# Refining a nanobody against a Deinococcus aldolase

The surface covered by this nanobody (VHH) on 7,8-dihydroneopterin aldolase from Deinococcus was made of short stretches of helix, their adjoining loops and a segment near the C-terminus. All structures and binding outcomes described here came from calculation rather than experiment.

Target sequence: MNSRVVLQGLEFFARHGVFAAETELGARFVVDAELHYPFADLNDDLSGAVNYAEAYALIAQLVTQERFDLIETLAARIARGLLAAHLPLQRVTVRVHKPAAPVAGIFRDIYAELTLDRETQSA

Starting nanobody: QVQLVEYGGGSVQAGGYLRLSCVASGSTSPPSAMGWYRQAPGKERELVASISLGRFTNYADSVKGRFTISRDNAKNTVYLQMNSLKPEDTAVYYCAAALSSNGGRIYWGQGTQVTVSS

Here is the predicted structure of the unmutated complex.
């Protein structure tokens, strides 16, 4: 059984990318984050849940206060940060979308996706 | 290399209290989260309580209302106040810390024995 809370469609303005136009002009980025943790024994109590407001704040900080050449790197930093900040998390999936990527072509979206499992009690 | 050292374990009678503390050293920044796990003989290690850098707390259902976690970020220290102790709380208690620089991997302390007798 898998349970998760999803922060979907988080929009930011940022300057990630390798091309000068990207770093000088910036673009819209969209982030999805799936926070996988057990829902059993919550008892309608915040102390049993992952604080998704804190998760949002961490994502916003990484997207807007840091700059990366690759959206793959940003996705990895978000995923590692979420796991580090929330001990109850067992798995996180992060998608970083770059719909205005400077690619000559017609498309709806380009995104990087990363799923990380927590390495707890592994040998 | 982050190192965790636990203090405050021991033996008490049921209904008693203990306060655990754990100091994290070897990191230039506070861990993103700290917490306590426990492992009784023949059982899997379980999360007892955790606290985020922003001090948001999580508790196992079995300890809610009896245990309180807190942290001092200036000292990189986490505390577990354990009240109304029961024999089923008997376990080795492990301090845990996670850092984003390590992909969220949990660093473990050596553990401290807590024994609650009837």
């Amino acid at each position: 059984m898998n349970s998760r809370v999803v922060l979907q469609g988080l929009e930011f303005f940022a300057r990630h990318g390798v091309f000068a136009a990207e770093t000088e002009l910036g673009a819209r980025f969209v982030v999805d984050a799936e926070l996988h943790y057990p829902f059993a024994d919550l008892n309608d109590d915040l102390s049993g849940a992952v604080n998704y407001a804190e998760a949002y704040a961490l994502i916003a900080q990484l997207v807007t206060q840091e700059r990366f050449d690759l959206i793959e790197t940003l996705a990895a930093r978000i995923a590692r940060g979420l796991l580090a900040a929330h001990l109850p998390l067992q798995r996180v999936t992060v998608r970083v979308h770059k719909p205005a990527a400077p690619v000559a072509g017609i498309f709806r979206d380009i995104y990087a996706e990363l799923t990380l499992d927590r390495e707890t009690q592994s040998a | 290399q982050v190192q965790l050292v636990e203090y405050g374990g021991g033996s008490v009678q049921a209904g008693g209290y203990l306060r655990l503390s754990c100091v994290a050293s070897g990191s230039t920044s506070p861990p993103s989260a700290m917490g306590w796990y426990r492992q009784a003989p023949g059982k899997e290690r379980e999360l007892v309580a955790s606290i985020s850098l922003g001090r948001f707390t999580n508790y196992a259902d079995s300890v809610k209302g009896r245990f309180t976690i807190s942290r001092d970020n200036a000292k990189n220290t986490v505390y577990l106040q354990m009240n109304s102790l029961k024999p089923e709380d008997t376990a080795v208690y492990y301090c845990a810390a996670a850092l984003s620089s390590n992909g969220g991997r949990i660093y473990w302390g050596q553990g401290t024995q807590v024994t609650v007798s009837s």

Residues are numbered sequentially along each chain, not by an antibody scheme. Every replacement was made in the nanobody, and each variant was compared with its parent, the best design up to that point.

## 1. N58A + I106H

N58 in CDR2 hydrogen-bonded to the backbone of target S47 and A49 and lay against P88. I106 in CDR3 rested on target L87 and R118.

The result was a large predicted loss, with no reliable binding pose. Alanine cannot make the amide's hydrogen bonds, and histidine is a more polar partner for a leucine, so either could have been responsible.

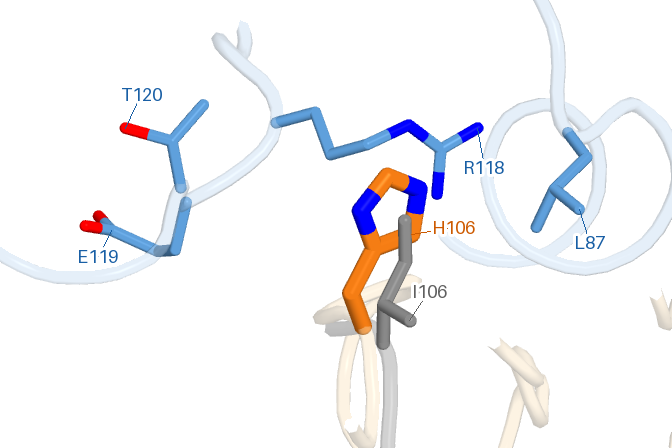
I106H near target L87 and R118, with the old side chain gray, the new one orange and target residues blue. These views use one predicted model apiece and draw its polar contacts as dashes; the text counts only contacts that most of the models share.

## 2. A33S + F56Y

A33 in CDR1 shared a backbone hydrogen bond with target A84 and touched A85 and L87. F56 in CDR2 lay against target L46 and N51.

The calculation favored this variant, which became the parent. S33 kept alanine's contacts and added a hydrogen bond to the A84 backbone, while Y56 stayed against N51 and bonded to the backbone of L46 and A49. Each replacement supplied a hydroxyl with little change in shape, a plausible source of the gain, though their shares could not be separated.

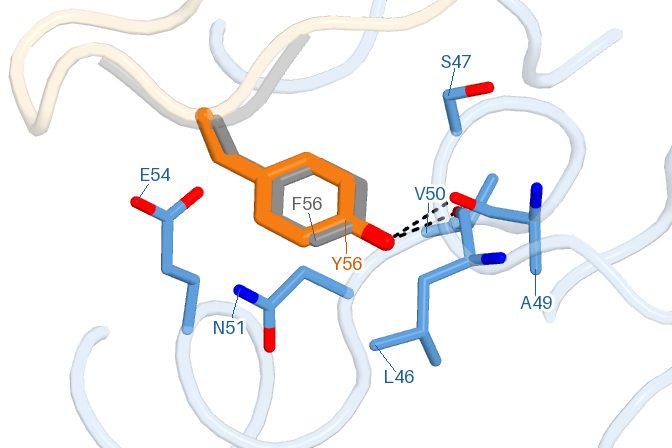
F56Y beside target L46, A49 and N51.

## 3. S33Y + S100N

S33 was bonded to target A84 and nestled against A85 and L87, whereas S100 in CDR3 only grazed G81 and A84.

This pair was strongly disfavored, and the complex could not be modelled with confidence. A tyrosine ring probably needed more room than serine's site offered, although N100 may also have contributed.

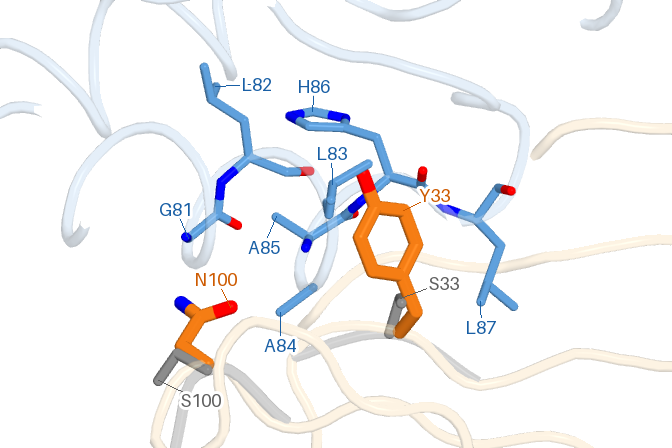
S33Y + S100N laid onto the parent's pose near target G81, A84 and L87.

## 4. Y56R + Y59H

Y56 bonded to the backbone of target L46 and A49. Y59, also in CDR2, paired its own backbone with that of target S47.

The variant was inferior by the score. H59 preserved the backbone bond, while R56 traded tyrosine's contacts for a salt bridge with target E54. An exposed ion pair competes with water and may have been poor compensation.

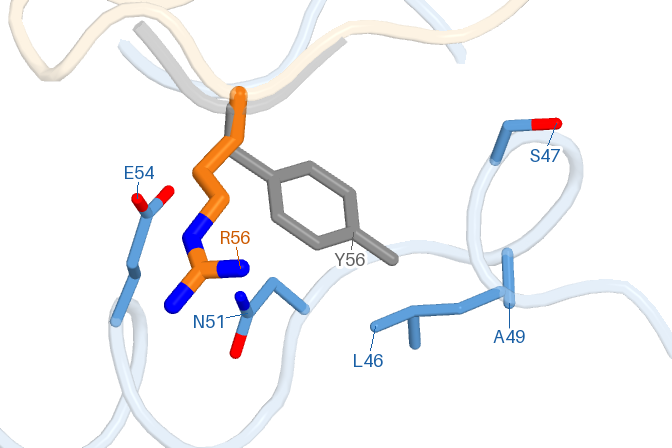
Y56R among target L46, A49, N51 and E54.

## 5. S33R + L99P

S33 sat close against target A84, A85 and L87, and L99 in CDR3 brushed A84.

The replacements were predicted to destabilize the complex severely, leaving no dependable pose. Arginine would put a long, charged chain into a snug, largely nonpolar site, and proline could have distorted CDR3.

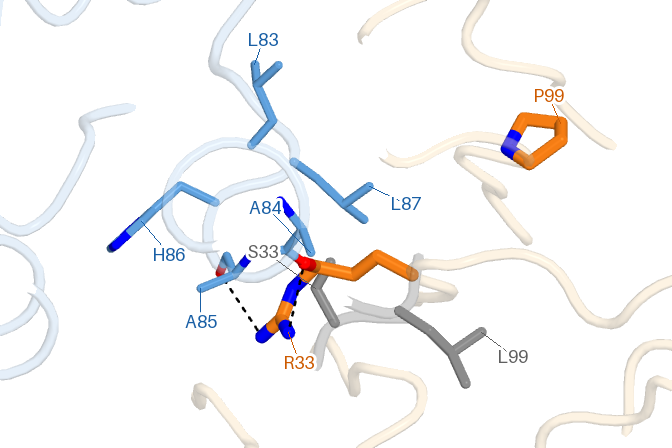
S33R + L99P near target A84, A85 and L87.

## 6. M34V + R105H

M34 in CDR1 had marginal contact with target L87, and R105 in CDR3 formed a salt bridge with target E119.

A predicted loss followed. V34 remained marginal, H105 found no stable partner, and framework D61 lost its hydrogen bond to target N43. Giving up the salt bridge with nothing in return may have mattered, as may shortening residue 34, which usually points into a nanobody's core.

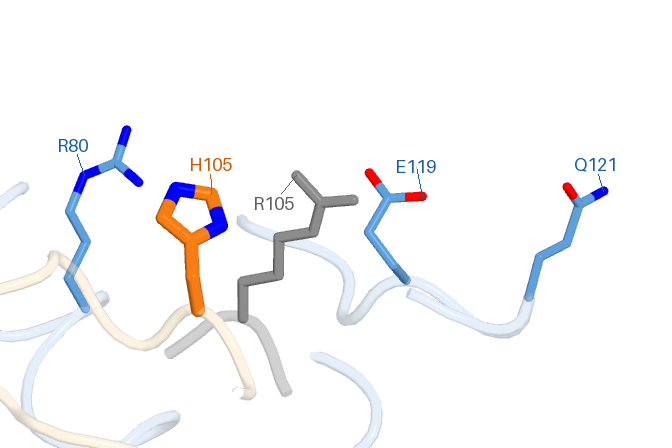
R105H near target E119 and Q121.

## 7. G35I + Y56R + R105S

G35 in CDR1 lay just within reach of target L87, Y56 bonded to the L46 and A49 backbone, and R105 paired with E119.

The calculation strongly disfavored the combination and gave no trustworthy pose. Two interacting side chains were removed at once, and isoleucine added bulk where glycine had none, so the cause remained ambiguous.

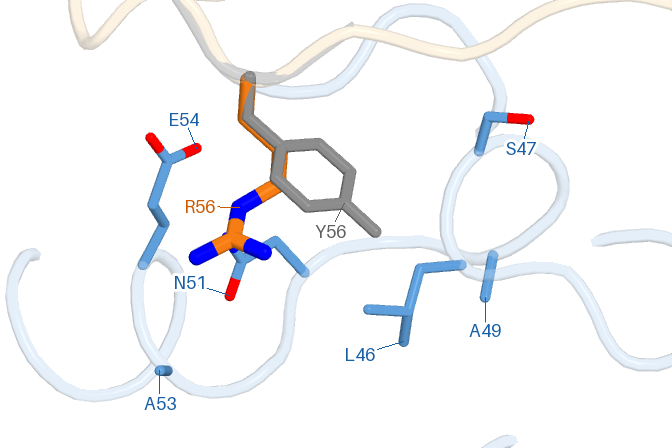
Y56R laid onto the parent's pose near target L46, A49 and E54.

## 8. A96P + L99I

A96, at the base of CDR3, had no persistent target contact, and L99 only skimmed target A84.

The variant was far inferior by the score, and its placement was uncertain. Direct contacts did not explain this. Proline lacks a backbone NH and may have disrupted the strand leading into CDR3.

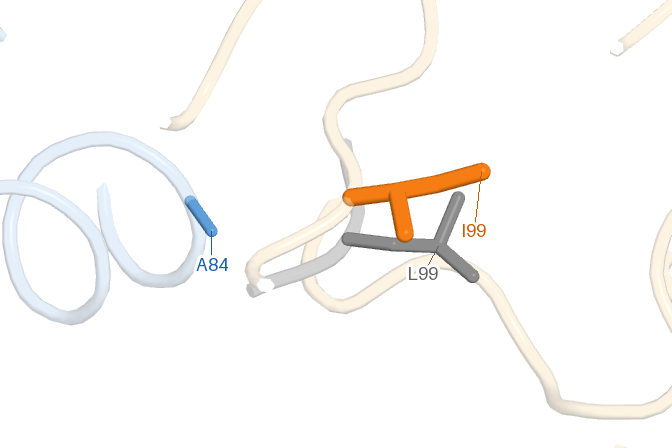
L99I near target A84.

## 9. S33F + A98S

S33 and the CDR3 residue A98 both contacted target A84, the first through hydrogen bonds and the second through nonpolar packing.

Here the predicted loss was large, and no convincing pose emerged. Phenylalanine, like tyrosine and arginine before it, may have been too big for position 33, though a polar serine at 98 could also have hurt.

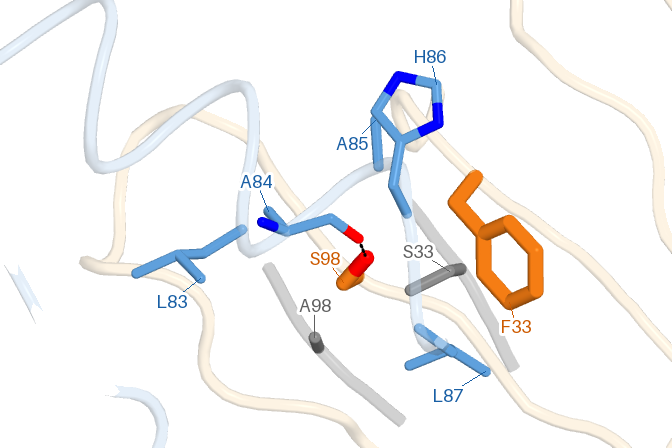
S33F + A98S around target A84, A85 and L87.

## 10. S32N + Y56F + S100V

S32 in CDR1 touched target A84, Y56 bonded to the L46 and A49 backbone, and S100 lightly met G81 and A84.

The score was essentially unchanged, and the parent was retained. N32 contacted A85, F56 lay against L46 and N51, and V100 settled onto G81. The backbone bonds from S33 to target A84 and from G104 to target R118 disappeared, as did the R105 salt bridge. New packing may have offset these losses, and the Y56 hydroxyl appeared dispensable in this combination.

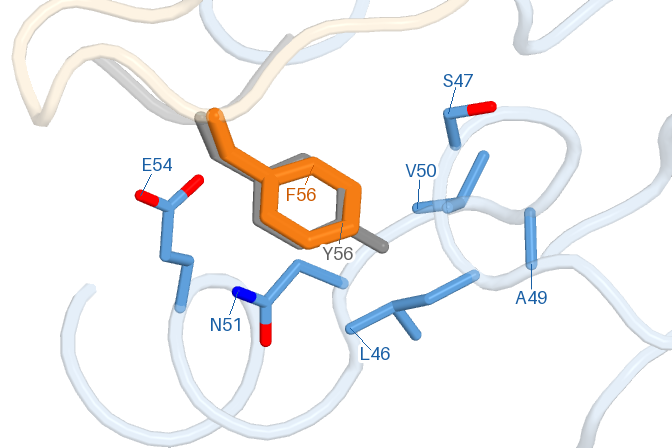
Y56F beside target L46, A49 and N51.

## 11. S33A + R105E

S33 was hydrogen-bonded to target A84, and R105 was paired with target E119.

These changes were predicted to destabilize the complex. A33 still touched A85 and L87 but no longer bonded to A84, and E105 placed a negative charge beside E119. Repulsion and the missing bonds were both plausible causes.

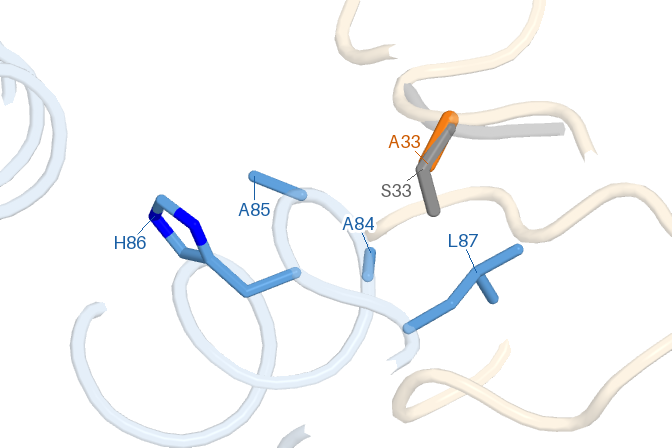
S33A beside target A84, A85 and L87.

## 12. S33M + S50M

S33 and the CDR2 residue S50 both lay against target L87, with S33 also bonding to A84.

The pair scored far below the parent and could not be placed reliably. Methionine suits a leucine chemically, but two longer side chains probably overfilled the space around L87.

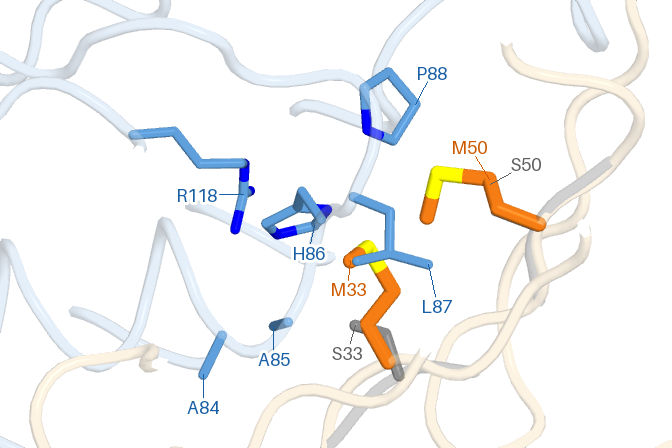
S33M + S50M laid onto the parent's pose around target A84, L87 and P88.

## 13. S50V + Y59Q

S50 touched target L87, and Y59 made its backbone bond to target S47.

A large loss was predicted. Both contacts survived, but their surroundings loosened: framework L47 left target P88, Y56 lost its bond to A49, and N58 lost its bond to S47. Nanobody D61 also came near the like-charged target D45. A branched valine or the removal of the ring at 59 may have shifted this whole face of the nanobody.

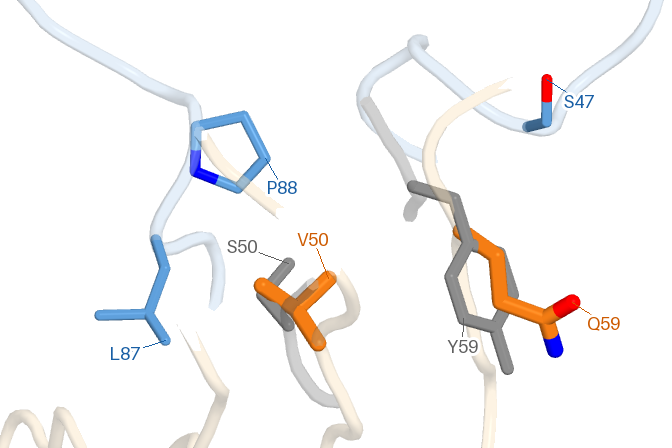
S50V + Y59Q near target S47, L87 and P88.

## 14. S50A + Y56L

S50 rested against target L87, while Y56 touched N51 and bonded to the L46 and A49 backbone.

The calculation disfavored this variant. A50 still met L87, and L56 contacted N51 and E54 without reaching L46 or A49. Since phenylalanine had been tolerated, an aromatic ring seemed useful at 56, although losing the S50 hydroxyl could also have counted.

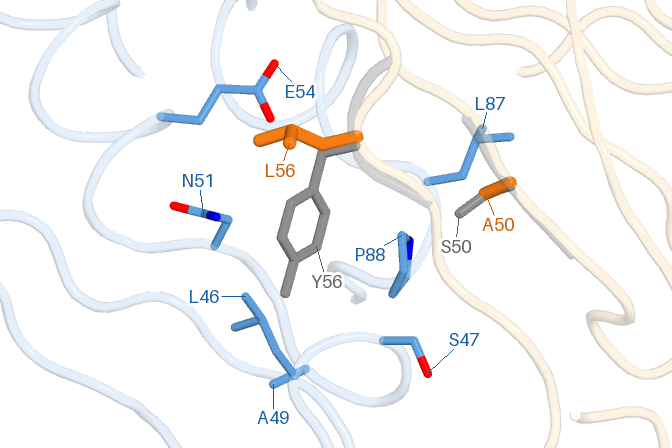
Y56L + S50A near target N51, E54 and L87.

## 15. R105H + I106V

R105 formed the salt bridge to target E119, and I106 packed against target L87 and R118.

The variant proved inferior by the score. H105 again lacked a lasting contact, and V106 lost L87 and scarcely reached R118. Valine is only one carbon smaller than isoleucine, but that carbon may have been needed to span the gap.

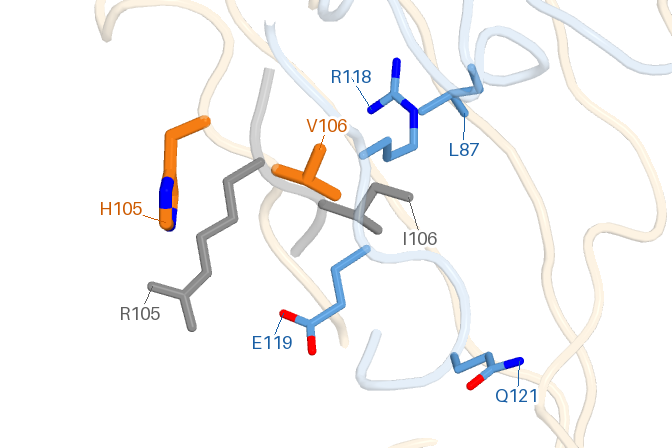
I106V + R105H near target L87, R118 and E119.

## 16. S52T + R105L

S52 in CDR2 hydrogen-bonded to target E54, and R105 paired with target E119.

This was a predicted gain, and the variant became the parent. T52 kept the hydrogen bond and added packing against E54. L105 lay along target E119, T120 and Q121, while D61 lost its bond to N43. The salt bridge was therefore not essential. Broader packing may have replaced it, something H105 had not offered, although T52 could share the credit.

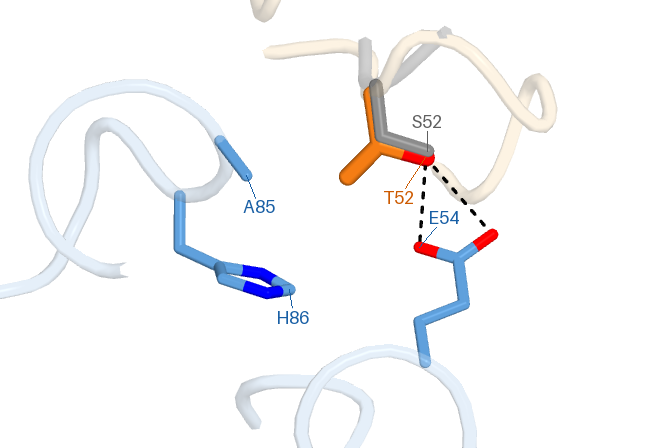
S52T beside target E54.

## 17. R55G + L99W + S100A

All three residues were peripheral: R55 in CDR2 grazed target E54, and L99 and S100 grazed target A84.

The variant was superior by the score and was carried forward. G55 and W99 remained in faint contact with the same partners, and A100 brushed R80, G81 and A84. Such small differences did not explain the gain, which may have come from loop conformation.

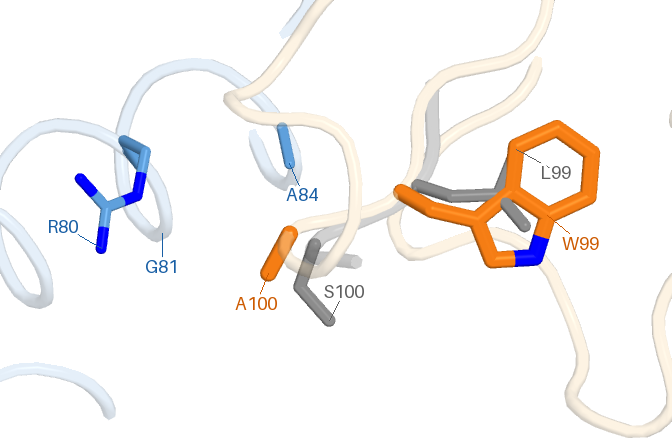
S100A + L99W near target R80, G81 and A84.

## 18. G35N + I106L

G35 was at the edge of contact with target L87. In this parent, I106 packed against L87, R118 and T120 and shared a backbone hydrogen bond with Q121.

The pair was predicted to destabilize the complex greatly and yielded no credible pose. Asparagine may have crowded position 35, or leucine's different branching may have fitted poorly at 106.

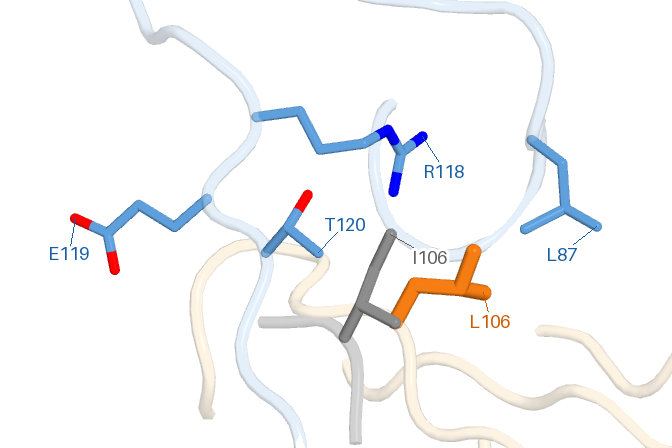
I106L near target L87, R118 and T120.

## What this target wants from a binder

Variant 17 was the best design, carrying A33S + S52T + R55G + F56Y + L99W + S100A + R105L. It was far superior to the start by the score, and its interface was modelled with confidence.

Final nanobody: QVQLVEYGGGSVQAGGYLRLSCVASGSTSPPSSMGWYRQAPGKERELVASITLGGYTNYADSVKGRFTISRDNAKNTVYLQMNSLKPEDTAVYYCAAAWASNGGLIYWGQGTQVTVSS

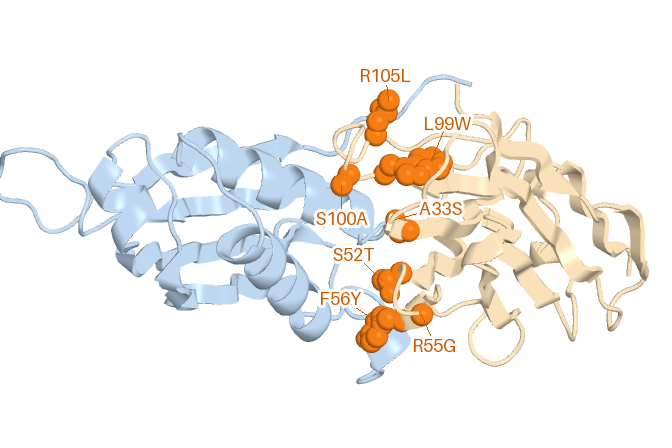
The final complex, with the target pale blue, the nanobody pale orange and side chains that differ from the start as orange spheres.

The predictions favored small nanobody side chains around target A84, A85 and L87: serine at 32, 33 and 50, glycine at 35 and alanine at 98. Against target L46 to N51, they favored an aromatic ring at 56, with N58 and the backbone of Y59 hydrogen-bonding to the target's main chain. A small hydroxyl-bearing residue at 52 suited target E54, and framework L47, D61 and K64 met target P88, N43 and D45, respectively.

Along target R118 to Q121, the preferred design combined packing from L105 and I106 with backbone bonds from G104 and I106, supported by Y107 and W108 against Q121.

The calculations argued against bulk at 33, 35 or 50, proline at 96 or 99, arginine or leucine at 56, histidine or glutamate at 105, and replacing I106. Because every variant combined replacements, these preferences were inferences from recurring patterns and modelled contacts.